Client: A tyrosine sits at the end of a helix in this site on BH0346, a protein from Bacillaceae. How does my 86-residue minibinder meet it?

The target sequence is: MRRREKLISFRKGKNWSQQDVVDLLKVRYDVSITESYYGMIEQGVRMPSLTVAIAVSHLFQVEPSVLFGVPRRKAHDPNFSKIRNGFDKRDE

The starting binder is: HLNFSPKARKEFKKVVKAAKKEMKESGIKGSKKIAKQLEEALNVIIENPGDDEKVMKALIELMKVISEAGLKKALKKFKKVLKELD

A model of the two together, with the target as the first chain:
Amino acid sequence: MRRREKLISFRKGKNWSQQDVVDLLKVRYDVSITESYYGMIEQGVRMPSLTVAIAVSHLFQVEPSVLFGVPRRKAHDPNFSKIRNGFDKRDE
Amino acid sequence: HLNFSPKARKEFKKVVKAAKKEMKESGIKGSKKIAKQLEEALNVIIENPGDDEKVMKALIELMKVISEAGLKKALKKFKKVLKELD
């Protein structure tokens, strides 16, 4: 479990509360999450969904790897007619 | 890992098609340029299977272009496709 210090820093650098981020995600991307859920993402307790990761990355203009660390486990993807995984189980 | 199946790639093509239709119905100025941006991002997703960094950047570009153009129906469809991949 690891607090996402860079994500928190970028939010504080914009002088935004967690609720401000939640409001902006709704207004700009029609993404509805709770302040509590967003707070858990910042604390490293939850991994964001793909949609939330993309929206937050755009909102802050920062690459997802910088905000969230290594991507979700490399394995995978939806199994959708033979999607090829990276096959590497190591984090990157 | 963002290595999309042919069916998933077809769903992203449908998102871009829906965005273009919505632009035409809305009369958005600069729709030719926006359509080109959508196609370029789609092509990156299709042409770079397994390159998570390139694919993620292209997904972010799609969300950017769709949301900034105010294409609410296309955005809803894009998010639905993303949820199915999650």

Consultant: All the structures and binding effects here come from computer prediction, not laboratory measurement. That tyrosine, target Tyr29, lies against Met63 on the binder's third helix and Leu75 on its fourth. Those helices also cover the target's nonpolar Leu50, Ile54 and Pro64, and reach its polar Asp30, His58 and Glu63.

Client: The starting binder is our first reference. Its Ile60 rests against target Ile54, Ser57, His58 and Pro64. Should I expect I60V to leave binding intact, or change it?

Consultant: Change it, for the better, by prediction, so this becomes the reference. Val60 keeps those neighbours except Ser57. The binder shifts: its Ser67 reaches target Tyr29 and its Glu68 hydrogen-bonds to target His58, while its Met56 leaves target Ile54. The shorter side chain may let the helix settle more favorably.

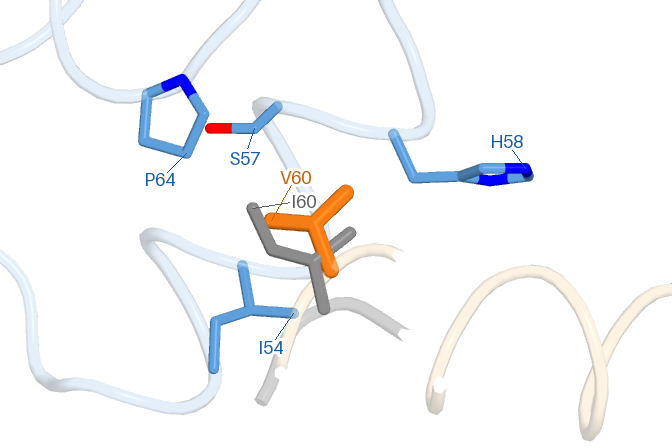
I60V, with the old side chain gray, the new one orange, and target Ile54, Ser57, His58 and Pro64 blue. Here and below, any dashes link polar atoms that lie close in one sampled model; the text counts only contacts that most of the models share.

Client: Binder Leu59 touches target Ile54, and binder Leu75 touches target Tyr29. Would L59V with L75E be a step backward?

Consultant: Yes, predicted binding worsens greatly, and no reliable bound arrangement emerges. Shortening one nonpolar side chain and charging another probably undermines the packing, but this step cannot separate their effects.

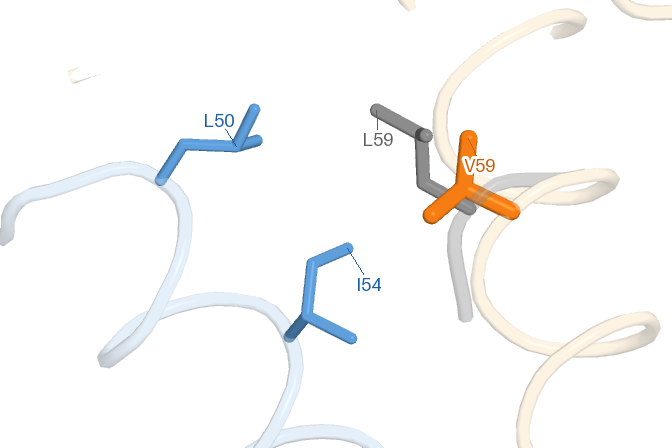
L59V beside target Leu50 and Ile54.

Client: Binder Ser67 meets target Tyr29, while binder Leu85 only grazes target Leu50. Classify S67A with L85M as affinity-enhancing, affinity-reducing or neutral.

Consultant: Affinity-reducing, as modelled. Ala67 stays on the tyrosine and Met85 settles against target Leu50. Binder Glu53 gains a hydrogen bond to target Ser65, while binder Glu68 loses its packing against target His58. These mixed changes don't clearly explain the decline, and neither mutation can be singled out.

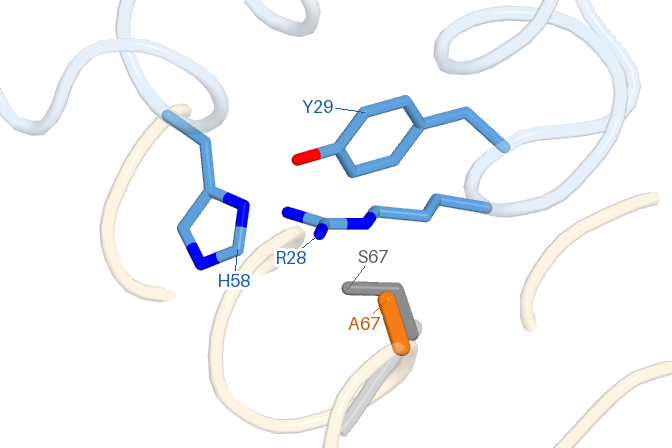
S67A with target Arg28, Tyr29 and His58.

Client: Binder Leu82 nestles among target Leu50, Thr51 and Ile54. Does L82Y weaken the interaction?

Consultant: Yes, it is predicted to weaken it severely. The binder can no longer be placed with confidence. A bulky ring with a polar hydroxyl probably fits poorly in a space that suits leucine.

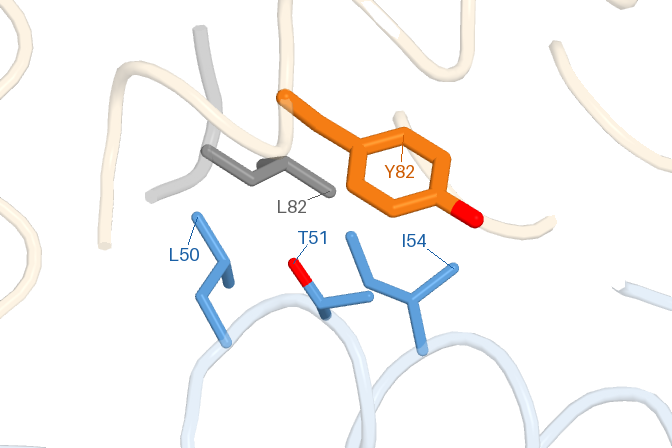
L82Y among target Leu50, Thr51 and Ile54.

Client: Suppose I say that L82M, replacing that same leucine, would impair recognition of the target. True?

Consultant: True, computed recognition is badly impaired. Met82 still touches target Leu50, Thr51 and Ile54, so its partners alone don't explain it. Elsewhere, binder Met56 regains target Ile54 and binder Glu68 stops packing against target His58. Leucine's branched shape may fit better than a flexible, unbranched chain.

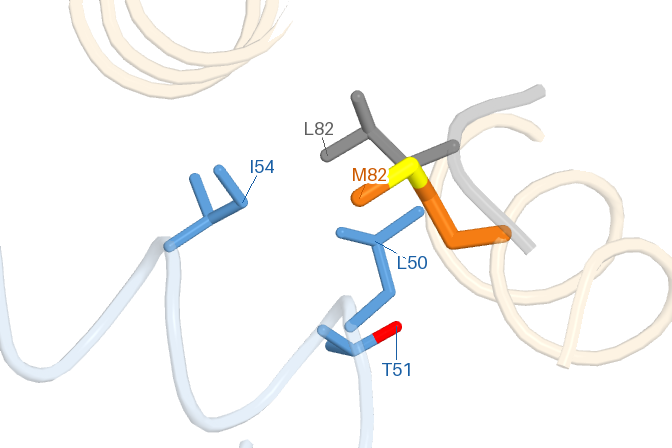
L82M among target Leu50, Thr51 and Ile54.

Client: Binder Lys64 lies along target His58. Verdict on K64H?

Consultant: Strongly detrimental, in the prediction. His64 keeps that contact and adds a hydrogen bond to it, but binder Glu68 loses its hold on the same target histidine, and binder Ser67 leaves target Tyr29. The new bond seems to displace a better arrangement.

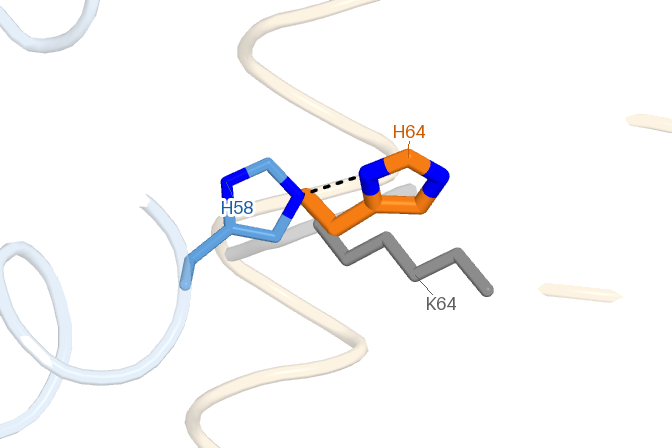
K64H next to target His58.

Client: Binder Leu75 leans on target Tyr29. Should I expect L75A to preserve binding, or change it?

Consultant: Expect a change much for the worse. Ala75 makes no lasting contact with the target. Binder Ser67 and Glu68 also let go of target Tyr29 and His58, although binder Met56 picks up target Ile54. Alanine is probably too short to brace this edge of the interface.

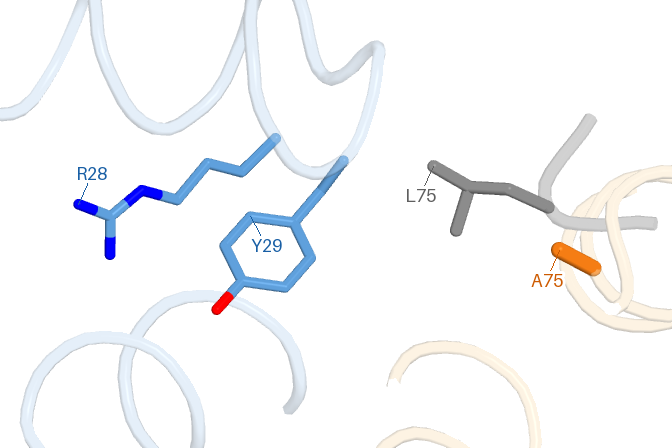
L75A with target Arg28 and Tyr29.

Client: Binder His1 brushes target Ile83 and Arg90, and binder Lys57 forms a salt bridge with target Glu63. Would H1S with K57H be a step backward?

Consultant: No, a predicted step forward, and both mutations join the reference. Ser1 has no stable target partner, while His57 lies against target Glu63 and hydrogen-bonds to it. Binder Glu53 is no longer close to that glutamate, so reduced repulsion between like charges may help. Neither mutation can take the credit alone.

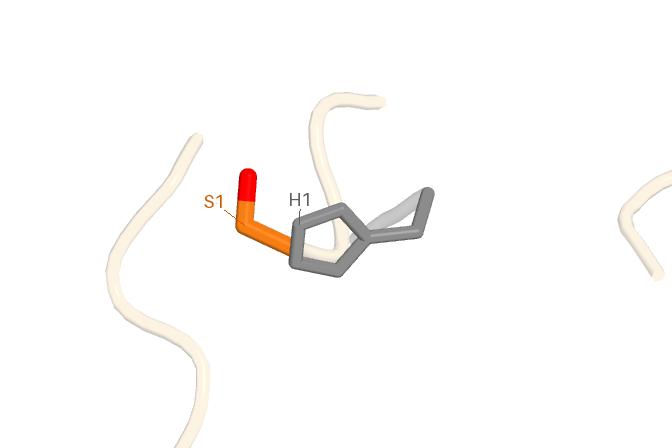
H1S, with the old binder laid onto the new pose and no target residue near enough to draw.

Client: Binder Asp86 touches target Ser49 and Leu50, hydrogen-bonding to the latter's backbone. How would you classify D86Q for affinity?

Consultant: About neutral, as computed, so the reference keeps Asp86. Gln86 trades those contacts for one with target Lys89. The end of the chain may be free enough to change partners at little cost.

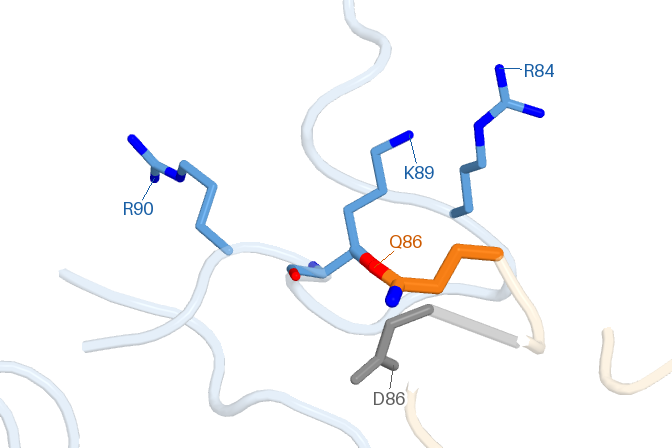
D86Q with target Arg84, Lys89 and Arg90, the old binder laid onto the new pose.

Client: In this reference, binder Leu82 still sits among target Leu50, Thr51 and Ile54. Does L82M weaken the interaction here?

Consultant: Yes, the modelled interaction is far weaker. Met82 keeps those partners, but the binder shifts. Its Asp52 and Met56 reach target Val70 and Ile54 respectively, and its Glu68 loses packing against target His58. A similar result in both backgrounds suggests that shape matters here as well as nonpolar character.

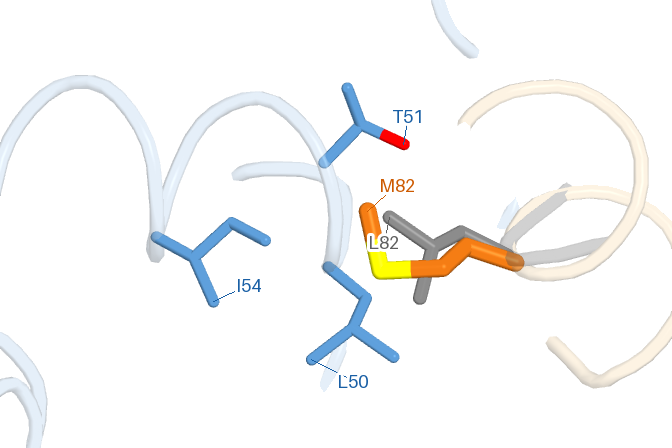
L82M with target Leu50, Thr51 and Ile54, the old binder superimposed on the new pose.

Client: Binder Glu68 touches target His58 and hydrogen-bonds to it. E68A would impair recognition: true?

Consultant: True, predicted recognition suffers heavily. Ala68 falls out of contact, binder Ser67 parts from target Tyr29, and binder Met56 parts from target Leu50. The glutamate's hydrogen bond plausibly helps hold the whole third helix in position.

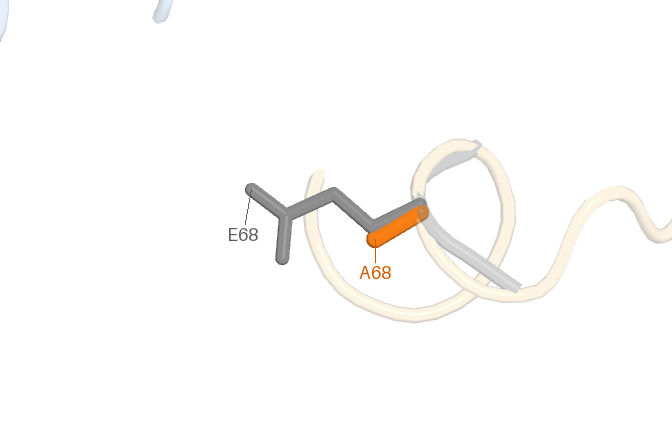
E68A, with the old binder overlaid on the new pose and no target residue near enough to draw.

Client: Binder Val55 has no consistent contact with the target. Verdict on V55A?

Consultant: Essentially neutral in the prediction, and the reference keeps its valine. Ala55 doesn't engage the target either, which is probably why trimming this side chain matters little.

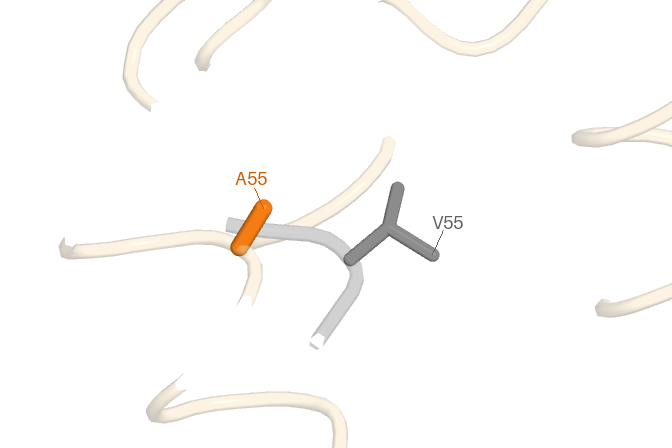
V55A, with no target residue close enough to show.

Client: Binder Lys79 hydrogen-bonds to the backbone of target Tyr29 and Asp30, forms a salt bridge with that aspartate, and touches target Thr51. Should I expect K79E to leave binding intact?

Consultant: No, expect it to change sharply for the worse. No trustworthy model of the complex results. Glutamate cannot donate lysine's hydrogen bonds, and its negative charge likely repels target Asp30.

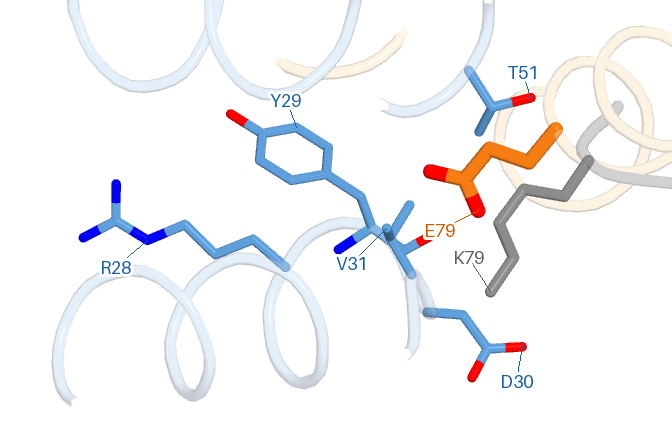
K79E with target Arg28, Tyr29, Asp30, Val31 and Thr51.

Client: Binder Leu59 rests on target Ile54. Would L59K be a step backward?

Consultant: Yes, computed binding is far worse, and the binder's position becomes uncertain. Burying a charge against isoleucine is presumably costly, because lysine sheds water without gaining a polar partner.

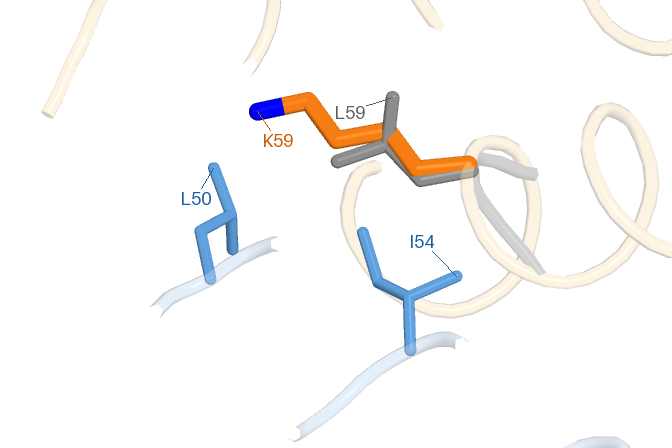
L59K near target Leu50 and Ile54, the variant laid onto the earlier design's pose.

Client: Take binder Glu68 again, with its hydrogen bond to target His58. Is E68K affinity-enhancing, affinity-reducing or neutral?

Consultant: Strongly affinity-reducing, by prediction. Lys68 finds no stable partner on the target. Since both short alanine and long lysine fare poorly, the likely need is a group that accepts a hydrogen bond from the histidine.

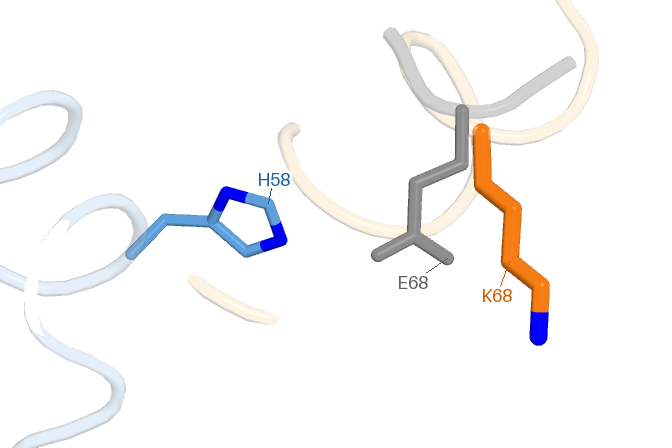
E68K beside target His58.

Client: Binder Lys79 pairs with target Asp30, touches target Thr51, and bonds to the target backbone at Tyr29 and Asp30. Does K79R weaken the interaction?

Consultant: Yes, the predicted interaction weakens greatly. Arg79 retains the salt bridge, the backbone bond to target Asp30 and the contact with target Thr51, but loses the bond to target Tyr29. Binder Leu2 also leaves target Leu50. Positive charge alone appears insufficient, and lysine's compact tip may suit this stretch of backbone better than arginine's broad, flat one.

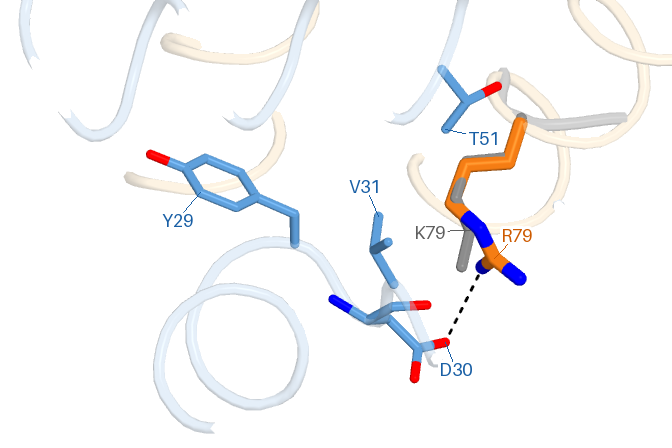
K79R with target Tyr29, Asp30, Val31 and Thr51, the old binder overlaid on the new pose.

Client: Binder Asp52 only skims target Pro71. D52Y would impair recognition: true?

Consultant: Not true; recognition is predicted to improve, and the mutation enters the reference. Tyr52 lies against target Val70, Pro71 and Phe87. Its aromatic ring probably covers a nonpolar patch that a short, charged aspartate cannot use.

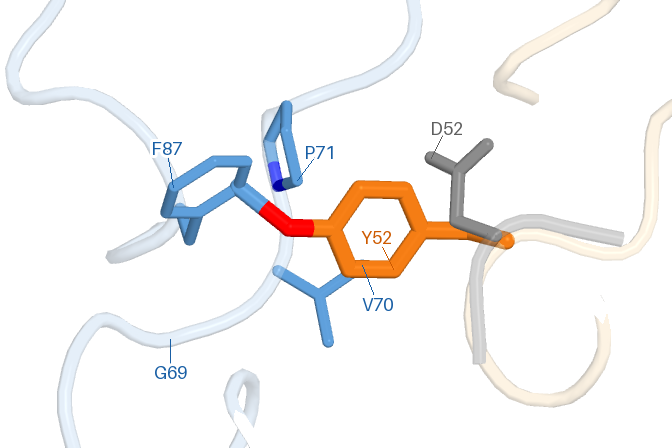
D52Y with target Gly69, Val70, Pro71 and Phe87, the old binder laid onto the new pose.

Client: Which design is best overall?

Consultant: The one carrying H1S, D52Y, K57H and I60V. It is predicted to be far better than the start, and its interface is modelled with confidence.

Its sequence is: SLNFSPKARKEFKKVVKAAKKEMKESGIKGSKKIAKQLEEALNVIIENPGDYEKVMHALVELMKVISEAGLKKALKKFKKVLKELD

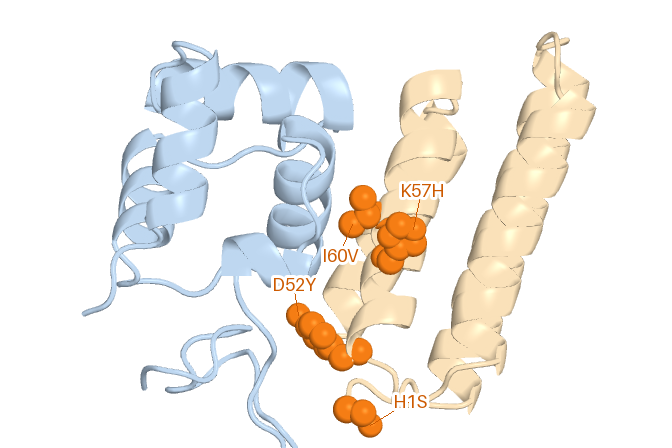
The final complex, with the target pale blue, the binder pale orange, and side chains that differ from the start as orange spheres.

Client: So what does this target want from a binder?

Consultant: The predictions favor a closely fitted nonpolar centre, with binder Leu59 on target Ile54, binder Leu75 on target Tyr29, and binder Leu82 among target Leu50, Thr51 and Ile54. Binder Met56 and Met63 add packing, though no step tests them. Valine is preferred to isoleucine at binder position 60, and tyrosine at 52 extends the interface onto the target's loops.

Around that centre, they favor precise polar partners: binder Lys79 for target Asp30 and the adjoining backbone, and binder Glu68 for target His58, with lysine rather than histidine at binder position 64. Binder His57, facing target Glu63, is supported only in combination with Ser1. Binder positions 55 and 86 tolerate the mutations tried.

They argue against putting charge into the nonpolar centre, shrinking binder Leu75 or Glu68, and reversing the charge at binder position 68 or 79. Even mild-looking swaps such as L82M and K79R carry a large predicted cost, so the target appears to want the shape of these side chains as much as their chemistry.